Interviewer: The target is a methyltransferase from Pseudomonadota: MSERIEHFDRLYRDDADPWQVEASWYERRKRALVLAALPRERYRHAFEPGCGNGAMTRQLAQRCDTLLAADFSAEAVAIARETLATSPHVQVERLHLPEQWPAPGAAQFDLILVSELAYYLDDADLACFISHCVDSLNPAGDLVLCHWRHPFDDRRHDVESMYRRFDRAKALSATIHHIETDFQLGVWQRSASL
The starting nanobody, numbered sequentially along its chain, is: EVQLVESGGGLVQPGGSLRLSCAASGRFFRILGVGWYRQAPGKGRELVAGIFIPGGSIGYADSVKGRFTISRDNAKNTLYLQMNSLRPEDTAVYYCAFLVGIGAGGSSGSKYYWGQGTLVTVSS

Co-folded model of the target and the binder:
């Protein structure tokens, strides 16, 4: 039954499927914008919470000496591990965040990239998440957010108001604001002191 | 899981009109596209009308341009297809489809979700 449906869907999704063509370009363009917005050419140790299937992770891995990628979905982690199988400097872990934050309270990352994750968190969890981002970043480390702006069922925050909460964190200084109809990209730098 | 339920099909005379509805339920991360496909007996499934949400583009098959109108009510998670000036060639099972971005965080993956279909018969 499912094999027949999958085969049938493949017959309709030949090279001219307009949705797959547009979706592929949308995602590739967005990833390219995120990578271009990274202030450094290379990072020593990066964290990507909410890595999904590893599409961004694979590209980010080329810019990092080591990379920790995480997702709460066992299915996503399995796919991401396969995607990154030839990248030994990348670890993919199943983590529920913010509760299972890696080594909380220790500065360890010079980049944290958060894509399509933070708007799921309630107010208390978002506050905790922001604190973990700040505490985990090395001095002068970069925090990057990229989020879809249209509403959907489980969204707890509109993206603009959520980004303003990161703006208000005293240890973070906003360096890039890129706003499009469909997504918003922001970059902050952690204070160089302490 | 996403579930799609079509309604509004039926028997109509040539030149008549029908309005199809598709009610969506379940959990979605990101809806990238919504649309209507149809399948005539012995034929493949073809896209009739679709909306790609990034950028907001709307497309119609050449055979239905000017006669069919797709619309969406985001508040009700409902997709519509207004079909006017119906022809015998429009006889098919009509399927609602959603293209949904899957996975948390910057995923490039997408998956179609399909309804069960609703039959439209155009016959005198």
């Amino acid at each position: 039954m499912s094999e027949r449906i999958e085969h049938f869907d493949r017959l309709y999704r030949d090279d001219a499927d307009p949705w797959q063509v547009e979706a592929s370009w949308y995602e590739r363009r967005k990833r390219a914008l995120v990578l271009a917005a990274l202030p450094r050419e290379r990072y020593r140790h990066a964290f990507e919470p909410g890595c999904g299937n590893g599409a961004m992770t694979r590209q980010l891995a080329q810019r990092c000496d080591t990379l920790l990628a995480a997702d709460f979905s066992a299915e996503a982690v399995a796919i991401a591990r396969e995607t990154l199988a030839t990248s030994p400097h990348v670890q993919v872990e199943r983590l529920h965040l913010p509760e299972q934050w890696p080594a909380p309270g220790a500065a360890q990352f010079d980049l944290i990239l958060v894509s399509e994750l933070a708007y799921y968190l309630d107010d208390a969890d978002l506050a905790c998440f922001i604190s973990h981002c700040v505490d985990s970043l090395n001095p002068a480390g970069d925090l990057v957010l990229c989020h879809w702006r249209h509403p959907f069922d489980d969204r707890r925050h509109d993206v603009e108001s959520m980004y303003r909460r990161f703006d208000r964190a005293k240890a973070l200084s906003a360096t890039i604001h890129h706003i499009e109809t469909d997504f918003q990209l922001g970059v902050w730098q952690r204070s160089a002191s302490l | 899981e996403v579930q799609l339920v079509e309604s509004g099909g039926g028997l109509v005379q040539p030149g008549g009109s029908l309005r199809l509805s598709c009610a969506a339920s379940g959990r979605f991360f990101r809806i990238l596209g919504v649309g209507w496909y149809r399948q005539a007996p012995g034929k493949g499934r073809e896209l009739v009308a679709g909306i790609f949400i990034p950028g907001g583009s709307i497309g119609y098959a050449d055979s239905v341009k000017g006669r069919f109108t797709i619309s969406r009510d985001n508040a009700k998670n409902t997709l519509y297809l207004q079909m006017n000036s119906l022809r015998p060639e429009d006889t098919a099972v009509y399927y609602c489809a959603f293209l949904v971005g899957i996975g948390a965080g910057g995923s490039s993956g997408s998956k179609y979700y399909w309804g069960q279909g609703t039959l439209v018969t155009v016959s005198s």

Designer: All structures and mutation effects here are computed, not measured.

Interviewer: The first variant is L32M+A97Q+S110R+Y112V. Binder L32 rests on target W148, A97 and Y112 lie against target W19, and S110 and Y112 hydrogen-bond to target Q20 and D17, respectively.

Designer: The calculation favors it, so it becomes the working design. M32 now meets target Y26 and R110 target A23, while V112 has no lasting partner. The longer side chains may reach that helix better.

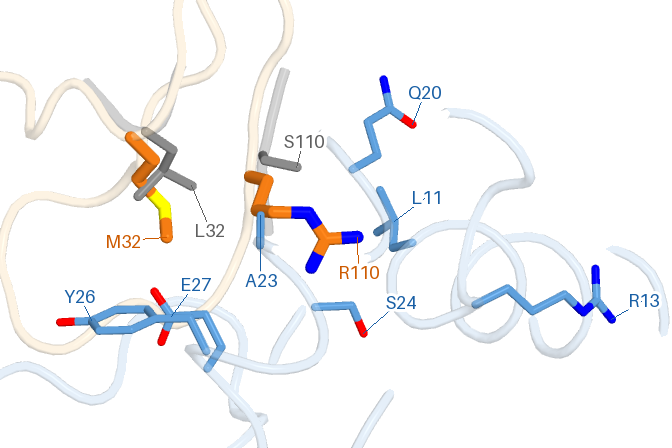
L32M and S110R near target A23 and Y26, with old side chains gray, new ones orange and target residues blue. Dashes in these pictures mark polar contacts in a single prediction; the text counts only contacts that most of the models share.

Interviewer: What about F29Y+R30Y+F52S+S57I? Binder R30 lies against target E116, W148 and F152, and F52 covers target W19, E22, A23 and Y26. F29 and S57 make only glancing contact.

Designer: It is a poorer predicted binder, with no reliable placement. Losing F52's broad aromatic surface is one plausible cause.

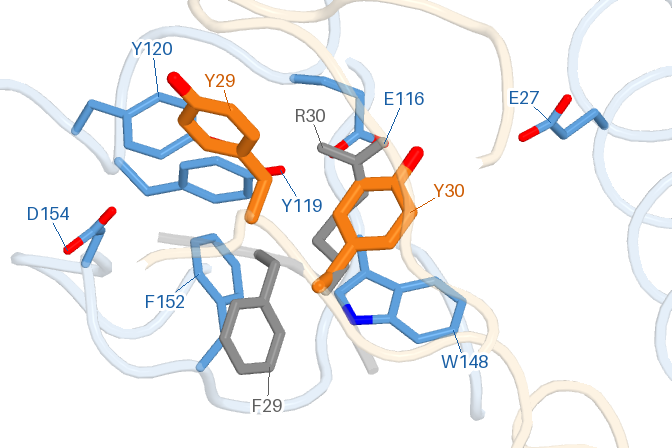
R30Y and F29Y near target E116, W148 and F152.

Interviewer: And G103R+G105K+G106M+G109R? These CDR3 glycines only brush the target, around Y120, S115 and N53.

Designer: Computed binding is about level, so the working design stays. The binder shifts, and R103, K105 and R109 form salt bridges with target D71, E48 and E75, respectively. The cost of stripping water from those charges may cancel the gain.

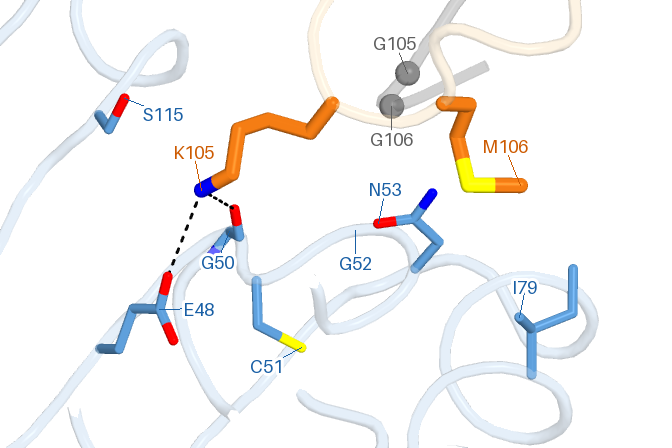
G105K and G106M near target E48, N53 and S115, with the old binder overlaid on the new pose.

Interviewer: Next is R30M+G33A+I102N+G105R. Binder R30 still touches target E116, W148 and F152, G105 skims the target, and G33 and I102 have no regular partners.

Designer: The modelled interaction gets stronger, and all four carry forward. M30 keeps target E116 and W148, A33 meets target W19, and N102 hydrogen-bonds to target E27 and N53. R105 lies along target F72, L117 and Y120. The neighboring binder residues 106 to 108 gain hydrogen bonds, suggesting a better-seated CDR3.

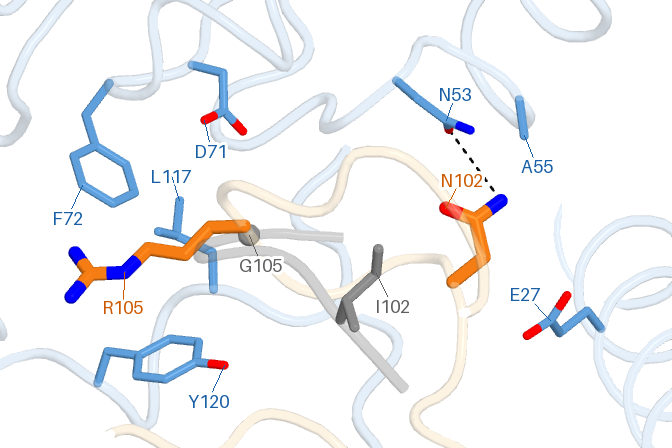
G105R and I102N near target E27, N53, F72 and Y120.

Interviewer: Then M30R+A104G+R105G? Binder M30 and R105 have the contacts just described, and A104 grazes target G52, E116 and Y120.

Designer: The prediction hardly moves, and the working design stands. R30 sits near the like charge of target K30, while G105 makes backbone hydrogen bonds with target G50 and E116. Backbone bonding can apparently replace the arginine's packing, so the earlier gain may owe more to A33 or N102.

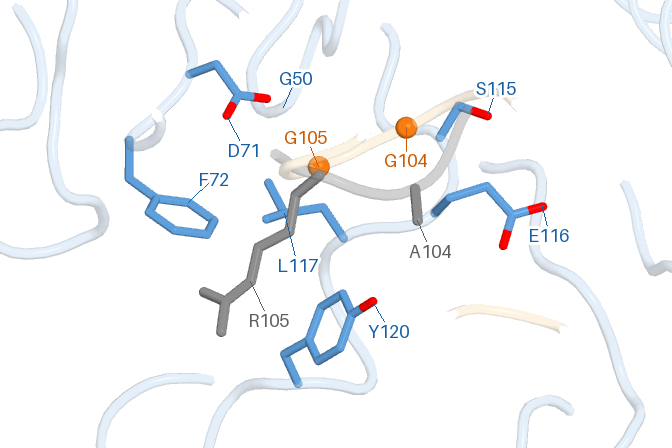
R105G and A104G near target G50, E116 and Y120.

Interviewer: How does R27Y+G55W+G106R+R110V fare? Binder R27 grazes target D154, and the backbones of G55 and G106 bond to target D182 and D71, respectively. R110 now hydrogen-bonds to target Q20 and forms a salt bridge with target E27.

Designer: The modelled interface deteriorates sharply. Y27 picks up target D153 and D154, and W55 target W25 and Y26, but R106 and V110 lose their predecessors' polar bonds. Those probably matter more than the added packing.

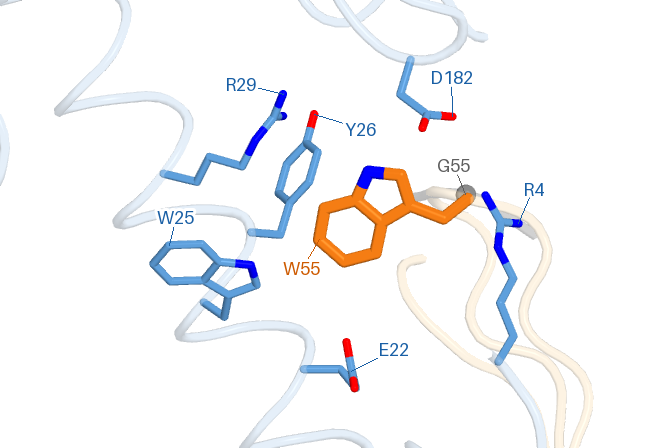
G55W near target W25, Y26 and D182.

Interviewer: Consider M32N+G35F+F52R. Binder M32 sits against target A23, Y26 and W148, F52 against target W19, E22 and A23, and G35 has no consistent contact.

Designer: Computed binding goes far down. The nanobody docks differently, with R52 paired to target E75 and neither N32 nor F35 engaged. Polar replacements probably suit that largely hydrophobic patch poorly.

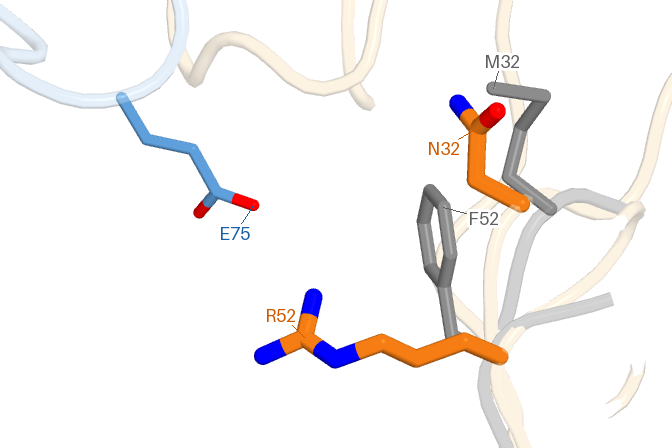
F52R and M32N with target E75, the old binder overlaid on the new pose.

Interviewer: What of M30R+N102L+R105G+R110S? Binder M30 and R105 pack as before, while N102 and R110 both bond to target E27.

Designer: It is strongly disfavored by the calculation. The pose moves, L102 and S110 disengage, and R30 pairs with target E27. M30R and R105G were tolerated alongside A104G, so suspicion falls on losing N102, R110 or both.

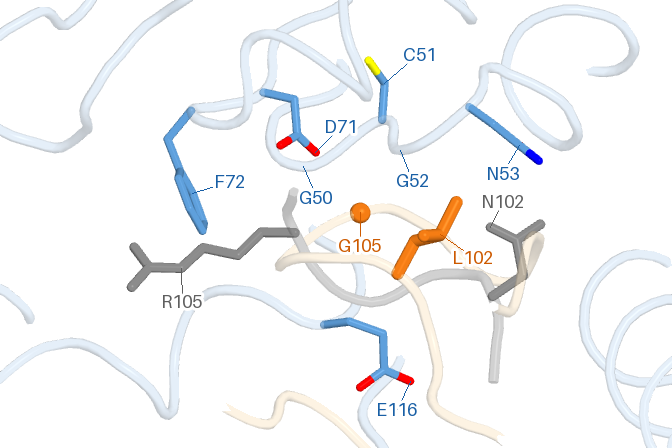
R105G and N102L near target G50, N53 and E116.

Interviewer: Now Q97A+F98V+V112Y. Binder Q97 and V112 sit loosely near target D17, and F98 has no steady partner.

Designer: This is a better predicted binder and the new working design. A97 and Y112, both starting residues, pack against target W19, and Y112 hydrogen-bonds to target D17 and Q20. V98 only skims W19. Tyrosine offers both a ring and a hydroxyl, which likely suits this spot. The first variant may have gained despite its mutations at 97 and 112.

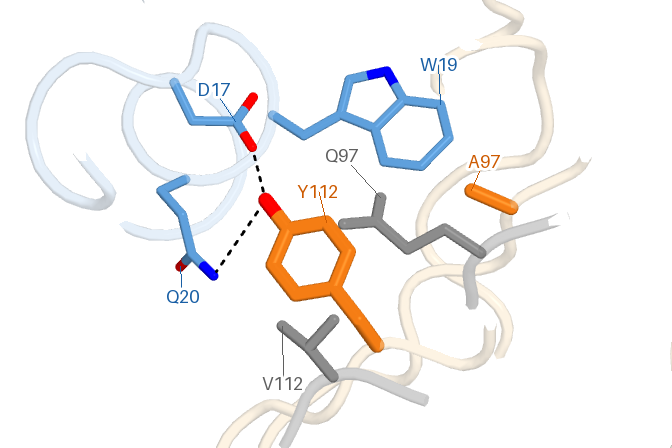
V112Y and Q97A near target D17, W19 and Q20.

Interviewer: What happens with A33Q+G50T+R105F? Binder A33 touches target W19, G50 grazes it, and R105 lies along target F72, L117 and Y120.

Designer: The modelled interaction gets much weaker. Q33 and T50 both contact target W19, but the binder shifts and F105 moves over to target K30, R31 and V34. Crowding around W19 or a displaced CDR3 could be responsible.

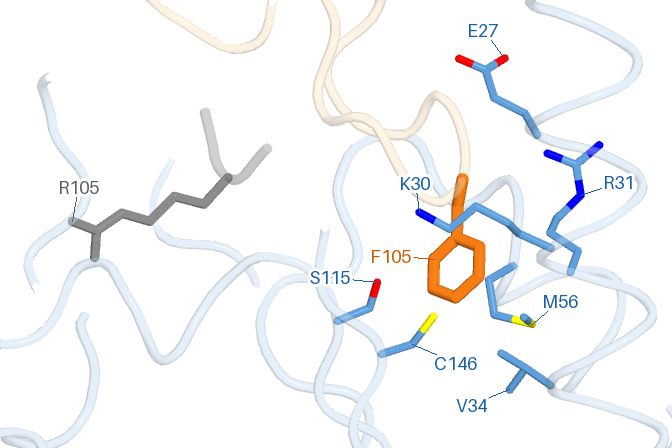
R105F near target K30, R31 and V34, with the old binder overlaid on the new pose.

Interviewer: And I31N+A33G+S108N? Binder A33 rests on target W19, while I31 brushes target W148 and S108 target N53 and I79.

Designer: Computed binding drops steeply, leaving no dependable pose. Earlier designs docked with G33, so these light contacts don't explain the drop. I31 might support the shape of CDR1.

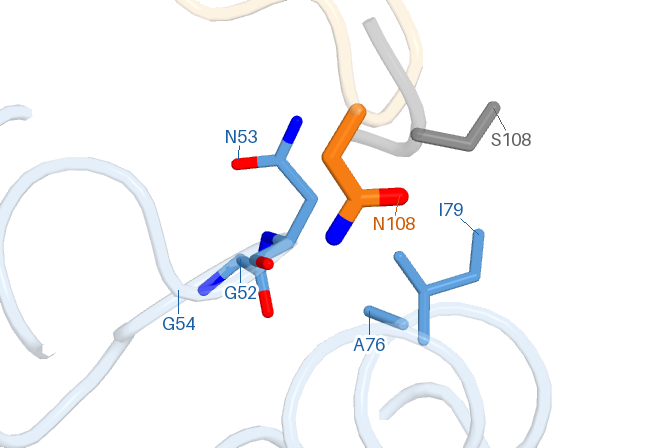
S108N near target N53 and I79, with the variant overlaid on the earlier pose.

Interviewer: Take R27N+A33P+F52L+Y112M. Binder R27 now forms a salt bridge with target D154, F52 rests on target E22 and A23, and A33 and Y112 flank target W19.

Designer: The calculation disfavors it heavily and settles on no clear arrangement. A charge and two aromatic rings go at once, and proline may distort the backbone.

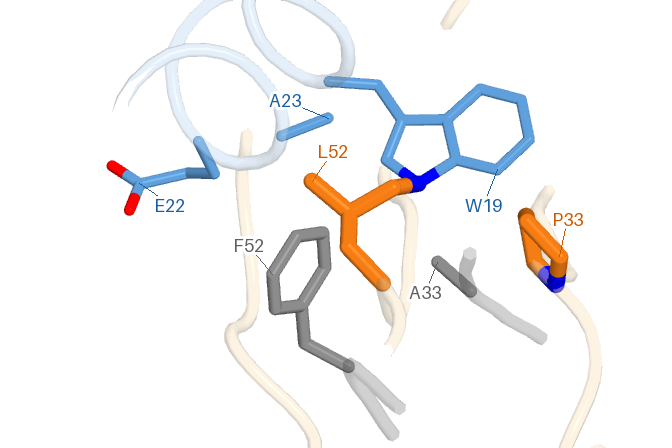
F52L and A33P near target W19, E22 and A23.

Interviewer: How about G35V+F52V+G55S+R110K? Binder G35 skims target W19, F52 covers target E22 and A23, G55 bonds to target D182, and R110 spans target Q20 to E27.

Designer: It is a far poorer predicted binder, and its placement is uncertain. Lysine keeps the charge but lacks arginine's flat, multi-donor tip. That may matter, as may shrinking F52 or replacing the glycines.

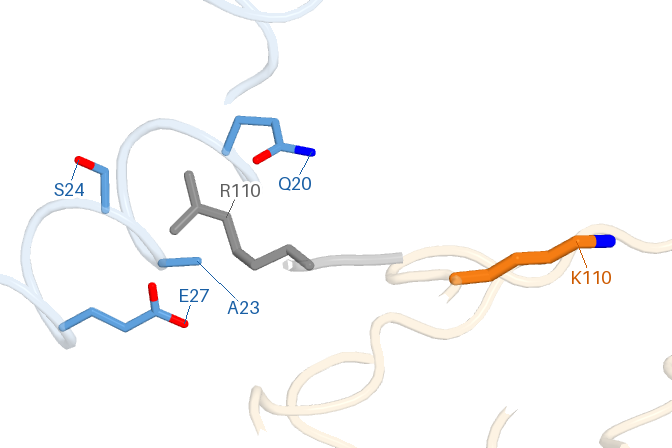
R110K near target Q20 and E27, with the variant overlaid on the earlier pose.

Interviewer: Next, F29I+M30G+R110S. Binder F29 lies on target F152 and D154, M30 on target E116 and W148, and R110 pairs with target E27.

Designer: The modelled interface deteriorates badly, with no trustworthy pose. All three side chains shrink, probably removing support from CDR1 and CDR3 together.

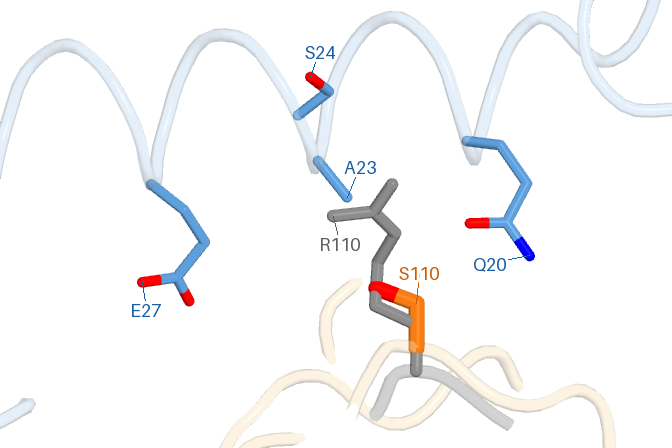
R110S near target Q20, S24 and E27.

Interviewer: And A33P+G103N+S107R? Binder A33 meets target W19, G103 grazes target S115 and E116, and S107's backbone bonds to target N53.

Designer: Computed binding falls a long way, and the pose is unresolved. Proline is again suspect, though the larger residues could also disturb CDR3.

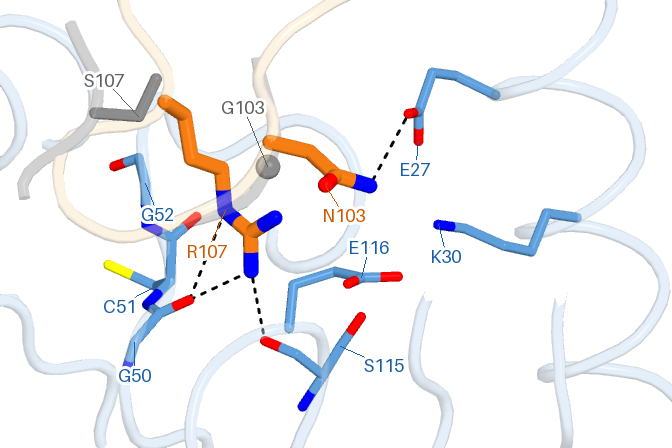
S107R and G103N near target E27, G52 and E116.

Interviewer: Which design comes out best overall?

Designer: The working design that took up Q97A+F98V+V112Y. It has a confidently modelled interface and is a far better predicted binder than the start, from which it differs by R30M+L32M+G33A+F98V+I102N+G105R+S110R.
Its sequence is: EVQLVESGGGLVQPGGSLRLSCAASGRFFMIMAVGWYRQAPGKGRELVAGIFIPGGSIGYADSVKGRFTISRDNAKNTLYLQMNSLRPEDTAVYYCAVLVGNGARGSSGRKYYWGQGTLVTVSS

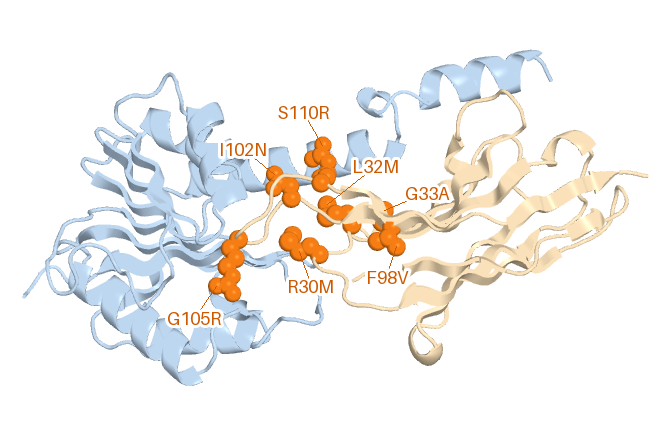
The final complex, with the target pale blue, the binder pale orange and side chains that differ from the start as orange spheres.

Interviewer: What does this target want from a binder?

Designer: Mutations always came in groups, so single-residue preferences are inferences. The predictions favor enclosing target W19 with a small A33 and A97, plus Y37, L47, L99 and a Y112 that also bonds to target D17 and Q20. They favor hydrophobic M30, M32, I53 and P54 around target W148 and Y26, and aromatic F52 on target E22 and A23.

Among the binder's polar residues, they favor R110 and N102 facing target E27, and R27 facing target D154. Backbone bonds from binder 55 and 105 to 107 complete the interface, with either arginine or glycine workable at 105.

They argue against polar residues at binder 32, proline or extra bulk at 33, and replacing F52 or R110. Adding salt bridges through CDR3 is not by itself enough to raise predicted binding.